# Substitutions in a minibinder against a DUF4145 domain-containing protein

Target, a DUF4145 domain-containing protein: MIGLPTDALPYVRGIQLVISGYSGYTKDKRRETDLAVRHEIIRAAGRAQVHLENVHDQSYRDGNLDITRSCKQAMEEIDQFRNELDKAETGHDHPFFSTHKSISKSDLKKLIKHDHDVIEMVTKSVNIANSCEHAHSGGSDKVDVIKYARQCQQMITSCRGFFNARSSILKGMKRT

Starting binder: SEKLFKKAYELFMKLADALEDDEEKLEEIIELIKNFPSDDPEEFFKKMMKKIKGSSKKAQKLAQEFFEVFMEIINSQ

Structure prediction before any mutation:
Amino acid sequence: MIGLPTDALPYVRGIQLVISGYSGYTKDKRRETDLAVRHEIIRAAGRAQVHLENVHDQSYRDGNLDITRSCKQAMEEIDQFRNELDKAETGHDHPFFSTHKSISKSDLKKLIKHDHDVIEMVTKSVNIANSCEHAHSGGSDKVDVIKYARQCQQMITSCRGFFNARSSILKGMKRT
Amino acid sequence: SEKLFKKAYELFMKLADALEDDEEKLEEIIELIKNFPSDDPEEFFKKMMKKIKGSSKKAQKLAQEFFEVFMEIINSQ
């Protein structure tokens, strides 16, 4: 792969996944499409967690318990989010994902918009977690490091809210 | 980068509306984007514009705008 920067890959993959919903949700690939979106979000959340783990472990060794606690709280929020994303992989499926009945254009757009919004928000959380690690490595004041960790936690809480609303979108869908 | 991601999404949704009456062509465009070539962005653009050539001028303009934003995402950090 010539010329594709590593930092660009999450947004390129995000666009490909969101766009693929336009065909995947209208065809016999609804479950596959849903799982691909969930796995990408889990993967992104995992990257945010790695940044926070690095800061957590270094601050723990240095005895800075305020930073350690803030990173731990953000990491716990990420764990809960990933756990919620995994639920459908244990057999909890909405009938929409296993039927072949048509979907209205309005409902399709709602689902694609939802996927776009969640992917955008989780990618933001990765960037915030990266900023947390960059600030810590660069010797920034602990107040700034803690602020980044708390901002990441808040963004993940928003991601959880957006993703939990997916079931409401699916419940509102009309089957024709 | 978030702005570019949202802009690419919005442009694609407009393109999909412009191709509403030609589902086969929209599907071909989606497959091109999903299989984004690792070799040459210029080749990707040529293939996209070739697929859209028989469509309205509005669809062609939207496809070109989408490609420009998509390339901007690829080139950003």
């Amino acid at each position: 792969m010539i010329g594709l920067p590593t930092d660009a890959l999450p947004y390129v993959r995000g666009i490909q996944l969101v766009i693929s919903g336009y065909s995947g949700y209208t065809k016999d690939k609804r479950r596959e499409t849903d799982l691909a979106v969930r796995h990408e979000i889990i993967r992104a959340a995992g990257r945010a967690q790695v940044h926070l783990e690095n800061v957590h472990d270094q601050s723990y060794r240095d005895g800075n318990l305020d930073i350690t606690r803030s990173c731990k709280q953000a990491m716990e929020e990420i764990d809960q989010f990933r756990n919620e994303l995994d639920k459908a992989e244990t057999g909890h499926d909405h009938p929409f994902f296993s039927t072949h009945k048509s979907i209205s254009k309005s409902d399709l757009k709602k689902l694609i918009k939802h996927d776009h919004d969640v992917i955008e928000m989780v990618t933001k959380s990765v960037n915030i977690a990266n900023s947390c690690e960059h600030a810590h490595s660069g010797g920034s004041d602990k107040v700034d490091v803690i602020k980044y960790a708390r901002q990441c936690q808040q963004m993940i809480t928003s991601c959880r809210g957006f993703f939990n609303a997916r079931s409401s979108i699916l419940k509102g869908m009309k089957r024709t | 980068s978030e702005k570019l991601f949202k802009k690419a999404y919005e442009l694609f949704m407009k393109l999909a509306d412009a191709l509403e009456d030609d589902e086969e062509k929209l599907e071909e465009i989606i497959e091109l984007i999903k299989n984004f070539p690792s070799d040459d962005p210029e080749e990707f653009f040529k293939k996209m514009m070739k697929k859209i050539k028989g469509s309205s001028k509005k669809a062609q303009k939207l496809a070109q705008e989408f490609f420009e934003v998509f390339m901007e995402i690829i080139n950003s950090q």

All structures and binding effects were predicted from modelled interfaces, and none was measured.

## E27F

E27F tightened the binder's predicted hold on the target relative to the starting design. In helix 2, E27 had formed a salt bridge with target K27, whereas F27 packed against that lysine and target S23. Binder I30 also reached target Y22, while I74 lost target L4. A broad nonpolar face probably suited this spot better than a charge pair, which competes with water. This mutant became the parent, the best design so far and the basis for further substitutions.

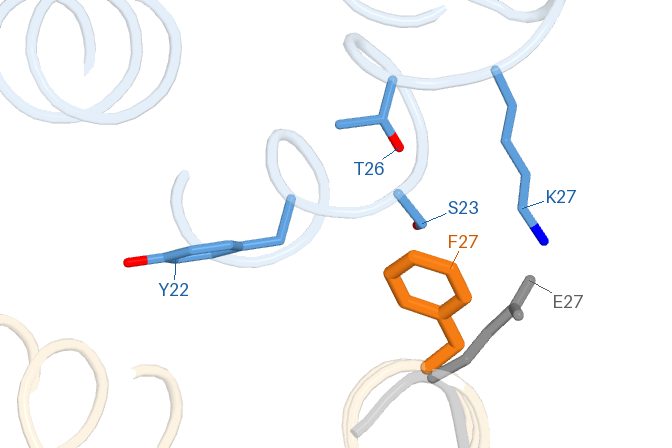
E27F beside target Y22, S23, T26 and K27, with the old side chain gray, the new one orange and target residues blue. Each close-up shows one of several predicted models, with close polar atoms joined by dashes; some don't hold up in repeat predictions, and the text doesn't count them.

## S1M/A8F/K34S/F66Y

With S1M/A8F/K34S/F66Y, predicted affinity fell sharply, and no reliable pose emerged. In the parent, S1 had grazed target Y11, A8 and F66 had both packed on target I15, and K34 had met target S20 and made a backbone hydrogen bond to Q16. Extra bulk around I15 may have caused crowding, but no substitution was tested alone.

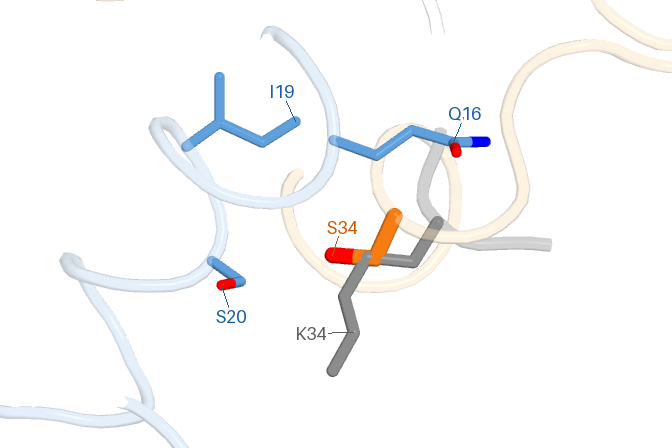
K34S laid onto the parent's pose, near target Q16, I19 and S20.

## F12W

The F12W mutant was judged a far weaker binder in prediction and could not be placed with confidence. F12, in helix 1, had packed against target I19 and Y22. Tryptophan kept the aromatic character, so its larger double ring was the likely misfit.

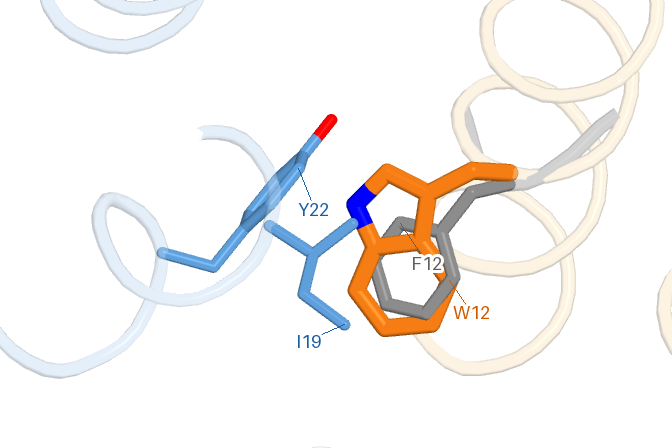
F12W laid onto the parent's pose, beside target I19 and Y22.

## F5W/F12V/A16Y/D17G

F5W/F12V/A16Y/D17G left the modelled hold much looser and the pose uncertain. All lay in helix 1, where F5 had contacted target Y11, G14, I15, H116, I119 and E120. F12 and A16 had shared target Y22, and D17 had paired with target K109. The set resized the packing residues and replaced an acid with helix-weakening glycine, any of which could have mattered.

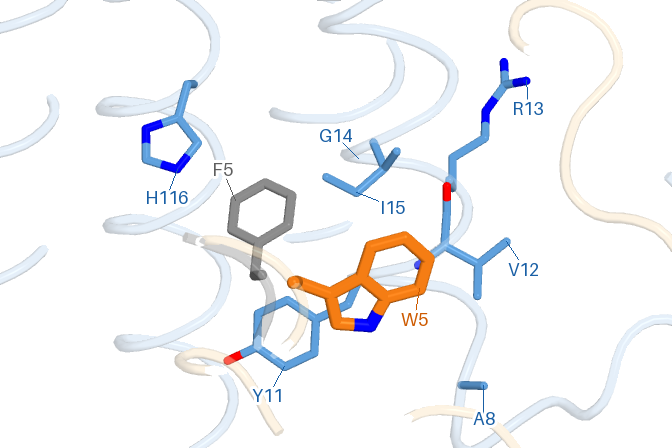
F5W laid onto the parent's pose, near target Y11, G14, I15 and H116.

## Y9F

After Y9F, predicted affinity stayed about the same. The helix 1 ring still packed on target V18, K113 and H116, and added I112. Binder Q77 picked up target L9 and Y11, while M13 lost target Y22. The tyrosine hydroxyl appeared dispensable, but removing it brought no clear gain, so the parent was kept.

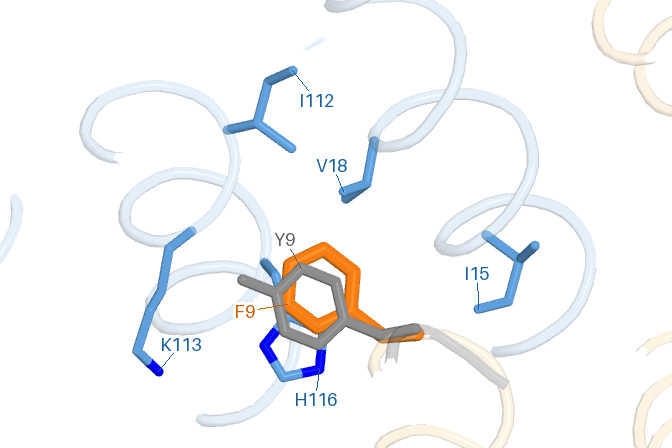
Y9F among target I15, V18, I112, K113 and H116.

## D17E/L26M/I33M/I73T

D17E/L26M/I33M/I73T was predicted to bind far worse than the parent and yielded no trustworthy pose. D17 had formed the salt bridge to target K109, and L26, I33 and I73 had packed on target Y22, I19 and Y11, respectively. I33 had also made a backbone hydrogen bond to target Q16. Flexible methionines and a polar threonine may have fitted less snugly, though their effects could not be separated.

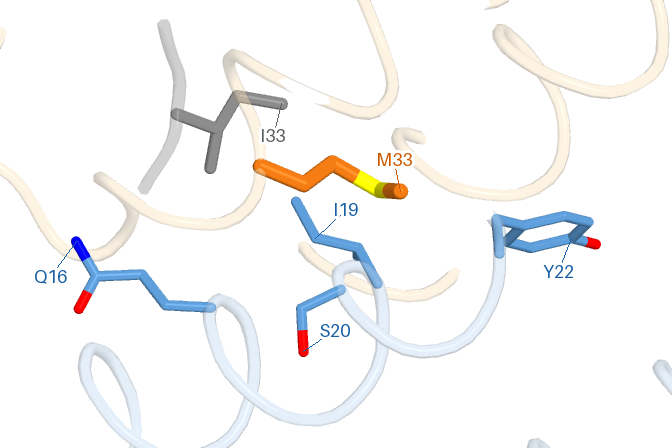
I33M laid onto the parent's pose, near target Q16, I19, S20 and Y22.

## I30Y

I30Y greatly loosened the computed hold, leaving the binder without a dependable placement. From helix 2, I30 had packed on target I19 and Y22, the same pair that binder F12 touched. A long ring with a polar tip probably could not fit the space that compact isoleucine had filled.

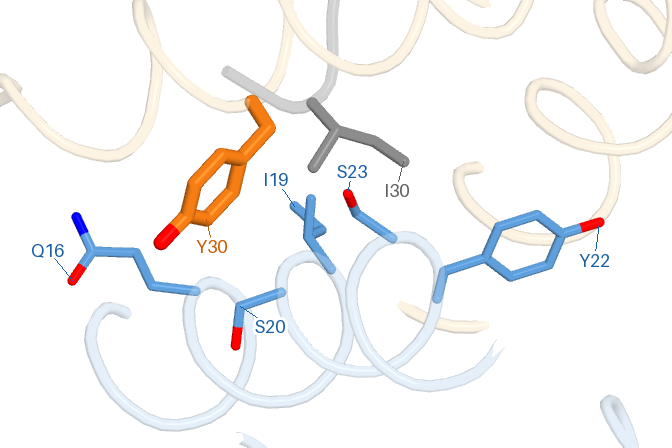
I30Y beside target Q16, I19, S20, Y22 and S23.

## L26F

Predicted affinity dropped steeply with L26F. The new helix 2 ring contacted target Y22, as leucine had, but neighboring I30 lost that tyrosine, and binder Q77 gained target L9. The ring may have disturbed local packing, although these modest shifts did not explain so large a loss.

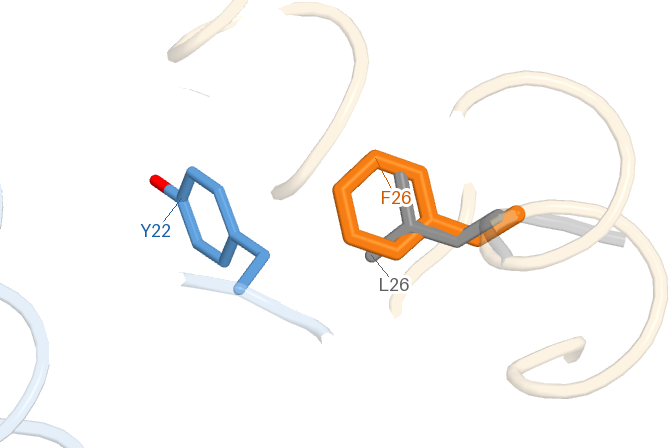
L26F beside target Y22.

## F12L

The F12L mutant came out far below the parent in predicted binding. Leucine kept target I19 but lost Y22, and binder F5 lost target I119. Together with F12W, this suggested a closely sized site, in which phenylalanine spanned I19 and Y22, leucine fell short and tryptophan was too bulky.

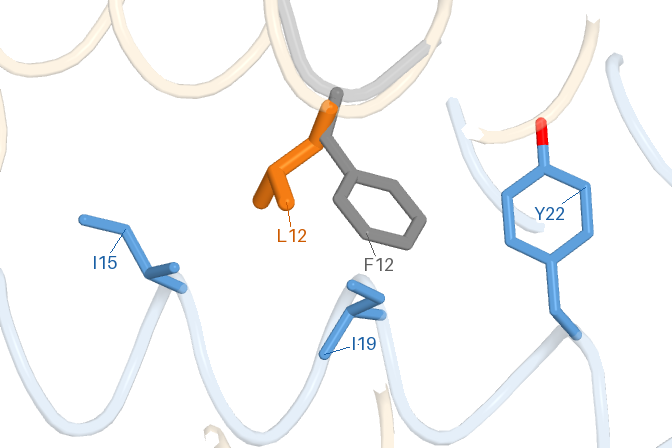
F12L near target I15, I19 and Y22.

## E2D/F5L/I33T/F70I

E2D/F5L/I33T/F70I made the predicted grip much weaker, and no convincing pose was found. E2 had rested against target K124, F5 between target Y11 and H116, I33 on target I19, and F70, in helix 4, on target V12 and I15. The substitutions reduced nonpolar surface across the binding face, a plausible collective cause.

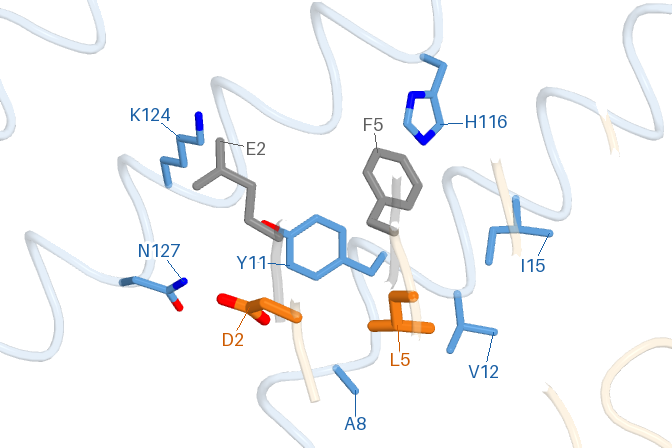
F5L and E2D near target Y11, I15, H116 and K124.

## E2K/F5I/K6R/F12M

For E2K/F5I/K6R/F12M, computed affinity worsened greatly and the binding mode was unresolved. Helix 1 lost the rings that had covered target I15, I19 and Y22, and E2K put a positive charge where target K124 had been. K6 had only brushed target H116 and E120. Lost aromatic packing and charge repulsion were both possible causes.

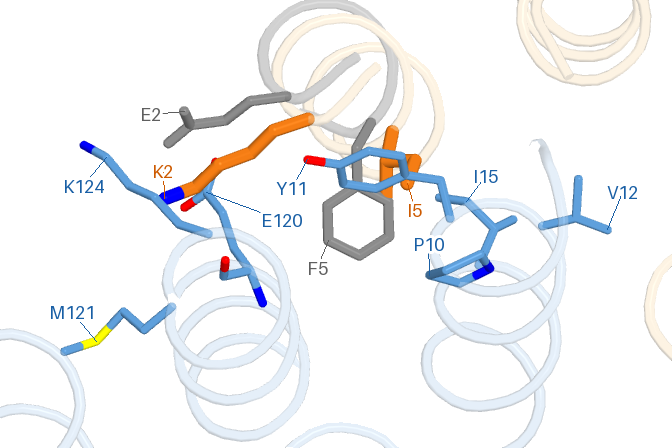
F5I and E2K laid onto the parent's pose, near target Y11, I15, E120 and K124.

## M13K

M13K was judged far worse for predicted binding, with no credible pose. M13, in helix 1, had packed against target Y22 and K109. Methionine can lie along the hydrocarbon stem of a lysine without repelling its tip, whereas the new lysine probably brought like charges together.

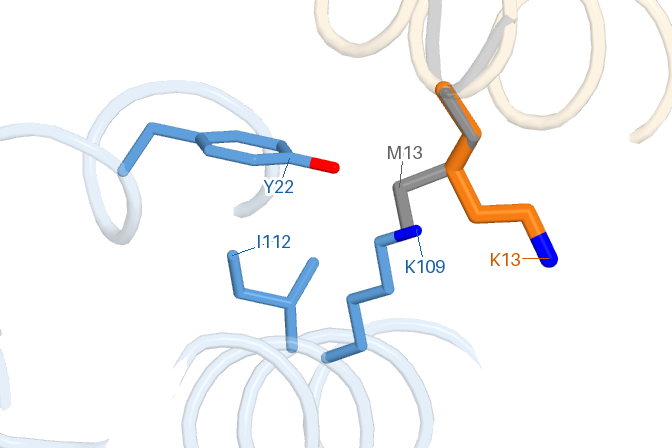
M13K laid onto the parent's pose, near target Y22, K109 and I112.

## F5A

F5A left the modelled hold far looser. Alanine retained target Y11 but gave up G14, I15, H116, I119 and E120. Binder A8 also lost target I15 and Y9 lost target K113, although I74 regained target L4. Glycine has no side chain, so target G14 probably left a hollow that the phenyl ring had filled and a methyl group could not.

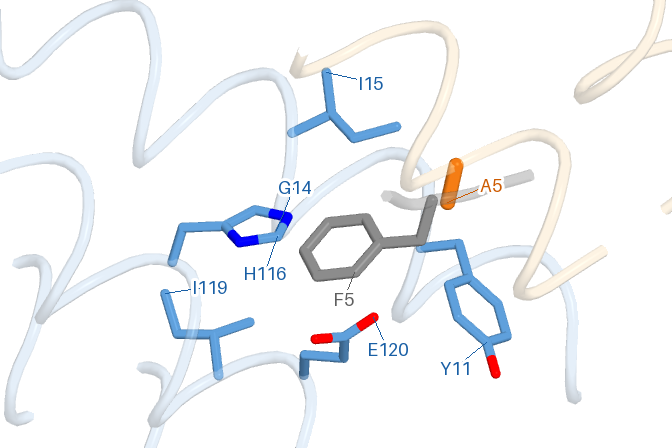
F5A among target Y11, G14, I15, H116, I119 and E120.

## F5H/F27H/I33V/I73F

Expected affinity declined heavily with F5H/F27H/I33V/I73F, and the pose was unreliable. Smaller, more polar histidines replaced the rings that had packed by target G14 and S23. The side chain that had met target I19 shrank, and the one on target Y11 grew. Poorer nonpolar packing was a reasonable guess, without singling out any position.

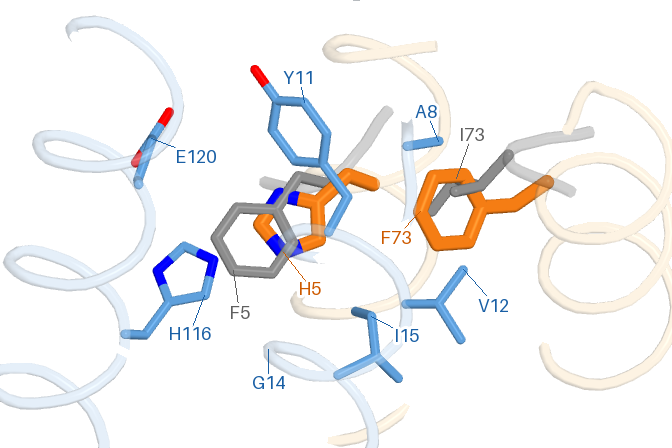
F5H and I73F near target Y11, V12, G14, I15 and H116.

## F5L/L26M/F70I/I74F

The F5L/L26M/F70I/I74F mutant was predicted to bind much more weakly. Of the broad patch under F5, leucine kept only target Y11. M26 no longer held target Y22, and I70 and F74 in helix 4 made no stable target contact, where their predecessors had both met V12. Binder Y9 lost target K113 and F66 lost target I15. The substitutions were all hydrophobic, which suggested that shape mattered as well.

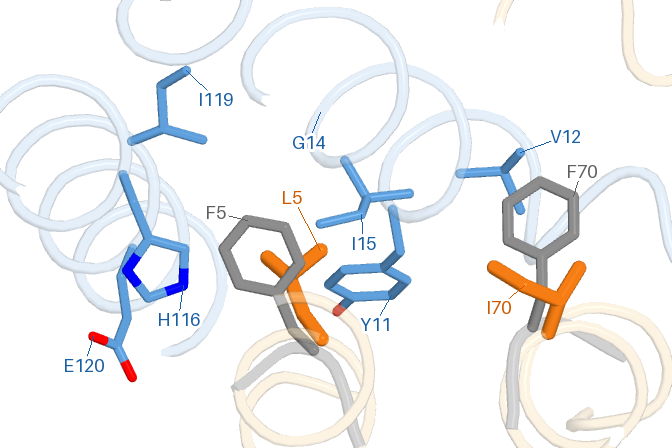
F5L and F70I near target Y11, V12, G14, I15 and H116.

## K6Y/E20K/F36I/I74G

K6Y/E20K/F36I/I74G slackened the predicted hold severely and gave no firm pose. K6, E20 and F36 had only lightly touched target H116/E120, K105 and Q16, respectively, while I74 had packed on target V12. A lysine facing K105 or a glycine in helix 4 could have been costly, as could changes to the binder's own fold.

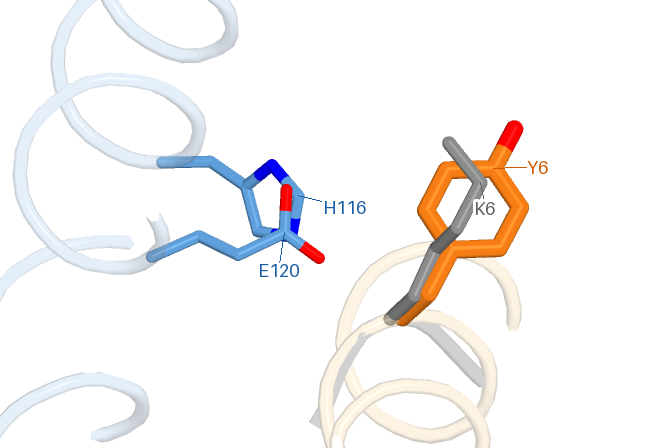
K6Y laid onto the parent's pose, beside target H116 and E120.

## Y9F/I73L/I74V/N75D

With Y9F/I73L/I74V/N75D, predicted affinity improved. F9 again added target I112. In helix 4, L73 kept target Y11 and reached V12, V74 stayed on V12, and D75, like N75, had no lasting target contact. Binder Q77 packed on target L9 and Y11 and hydrogen-bonded to the Y11 backbone, while M13 lost target Y22.

Y9F alone had given similar Q77 packing without a clear benefit. The gain therefore probably involved the helix 4 substitutions, perhaps through the added V12 contact and the hydrogen bond, though none was isolated. This mutant became the parent.

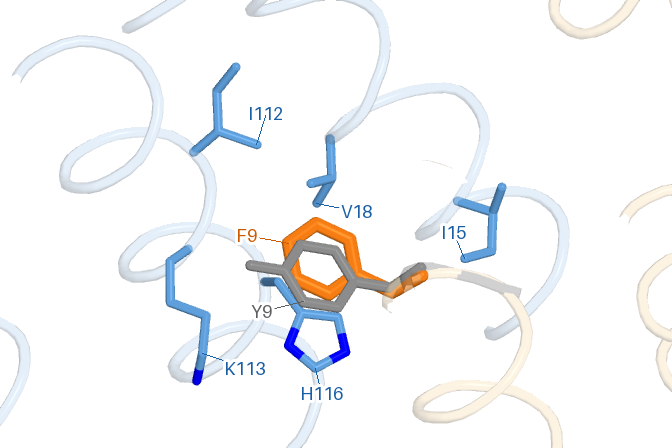
Y9F beside target I15, V18, I112, K113 and H116.

## F5L/K6S/M13L/L73V

Against the new parent, F5L/K6S/M13L/L73V was judged far weaker in predicted binding. L5 kept target Y11 and I15 but lost G14, H116 and E120. S6 remained marginal, L13 only skimmed target Y22 and K109, and V73 lost target V12. Binder A8 and F66 both left target I15, with F66 moving to I19. Thinner packing around I15 was a likely contributor, and the parent was retained.

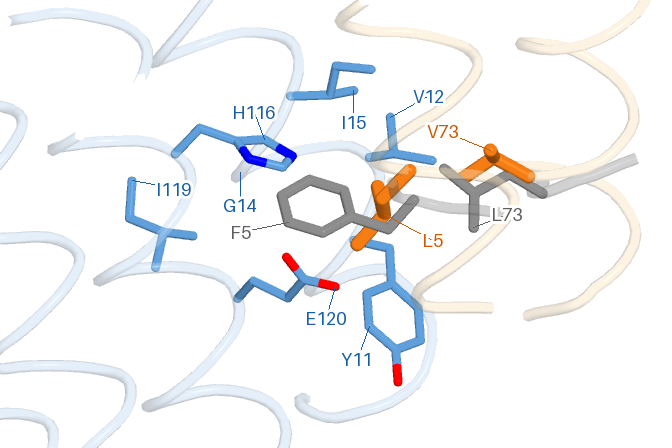
F5L and L73V near target Y11, V12, G14, I15 and H116.

## What the target wants from a binder

The best design carried Y9F/E27F/I73L/I74V/N75D. It had a confidently modelled interface and was predicted to bind far better than the starting design.

Final binder: SEKLFKKAFELFMKLADALEDDEEKLFEIIELIKNFPSDDPEEFFKKMMKKIKGSSKKAQKLAQEFFEVFMELVDSQ

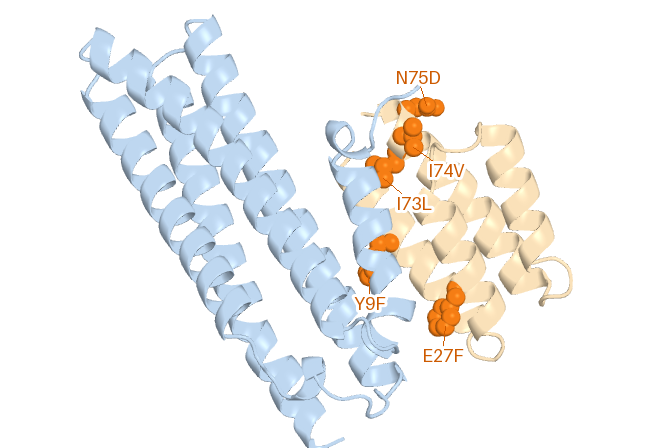
The final complex, with the target pale blue, the binder pale orange and side chains that differ from the start as orange spheres.

The predictions favored closely fitted nonpolar side chains along the target helix bearing Y11, V12, I15, I19 and Y22. Binder F5, lying between that helix and target H116, and F12, spanning target I19 and Y22, had the clearest support. Every mutant that replaced either fared far worse, although only F5A, F12W and F12L were tested alone. Binder position 9 accepted phenylalanine or tyrosine against target V18 and H116.

In helix 2, the models preferred aliphatic L26 and I30 to aromatic rings, but phenylalanine to glutamate at position 27, by target S23. Near target K109 they favored methionine over lysine at binder position 13, with D17 supplying a salt bridge. Binder I33, K34 and F36 made backbone hydrogen bonds to target Q16. The favored helix 4 placed F66 and F70 on target I15 and L73 and V74 on target V12, followed by Q77 bonding to the backbone of target Y11 and V12, although these positions were never varied singly.

The changes to avoid, according to the predictions, were shrinking F5, resizing F12, crowding target Y22 with rings at binder position 26 or 30, and placing a positive charge beside target K109.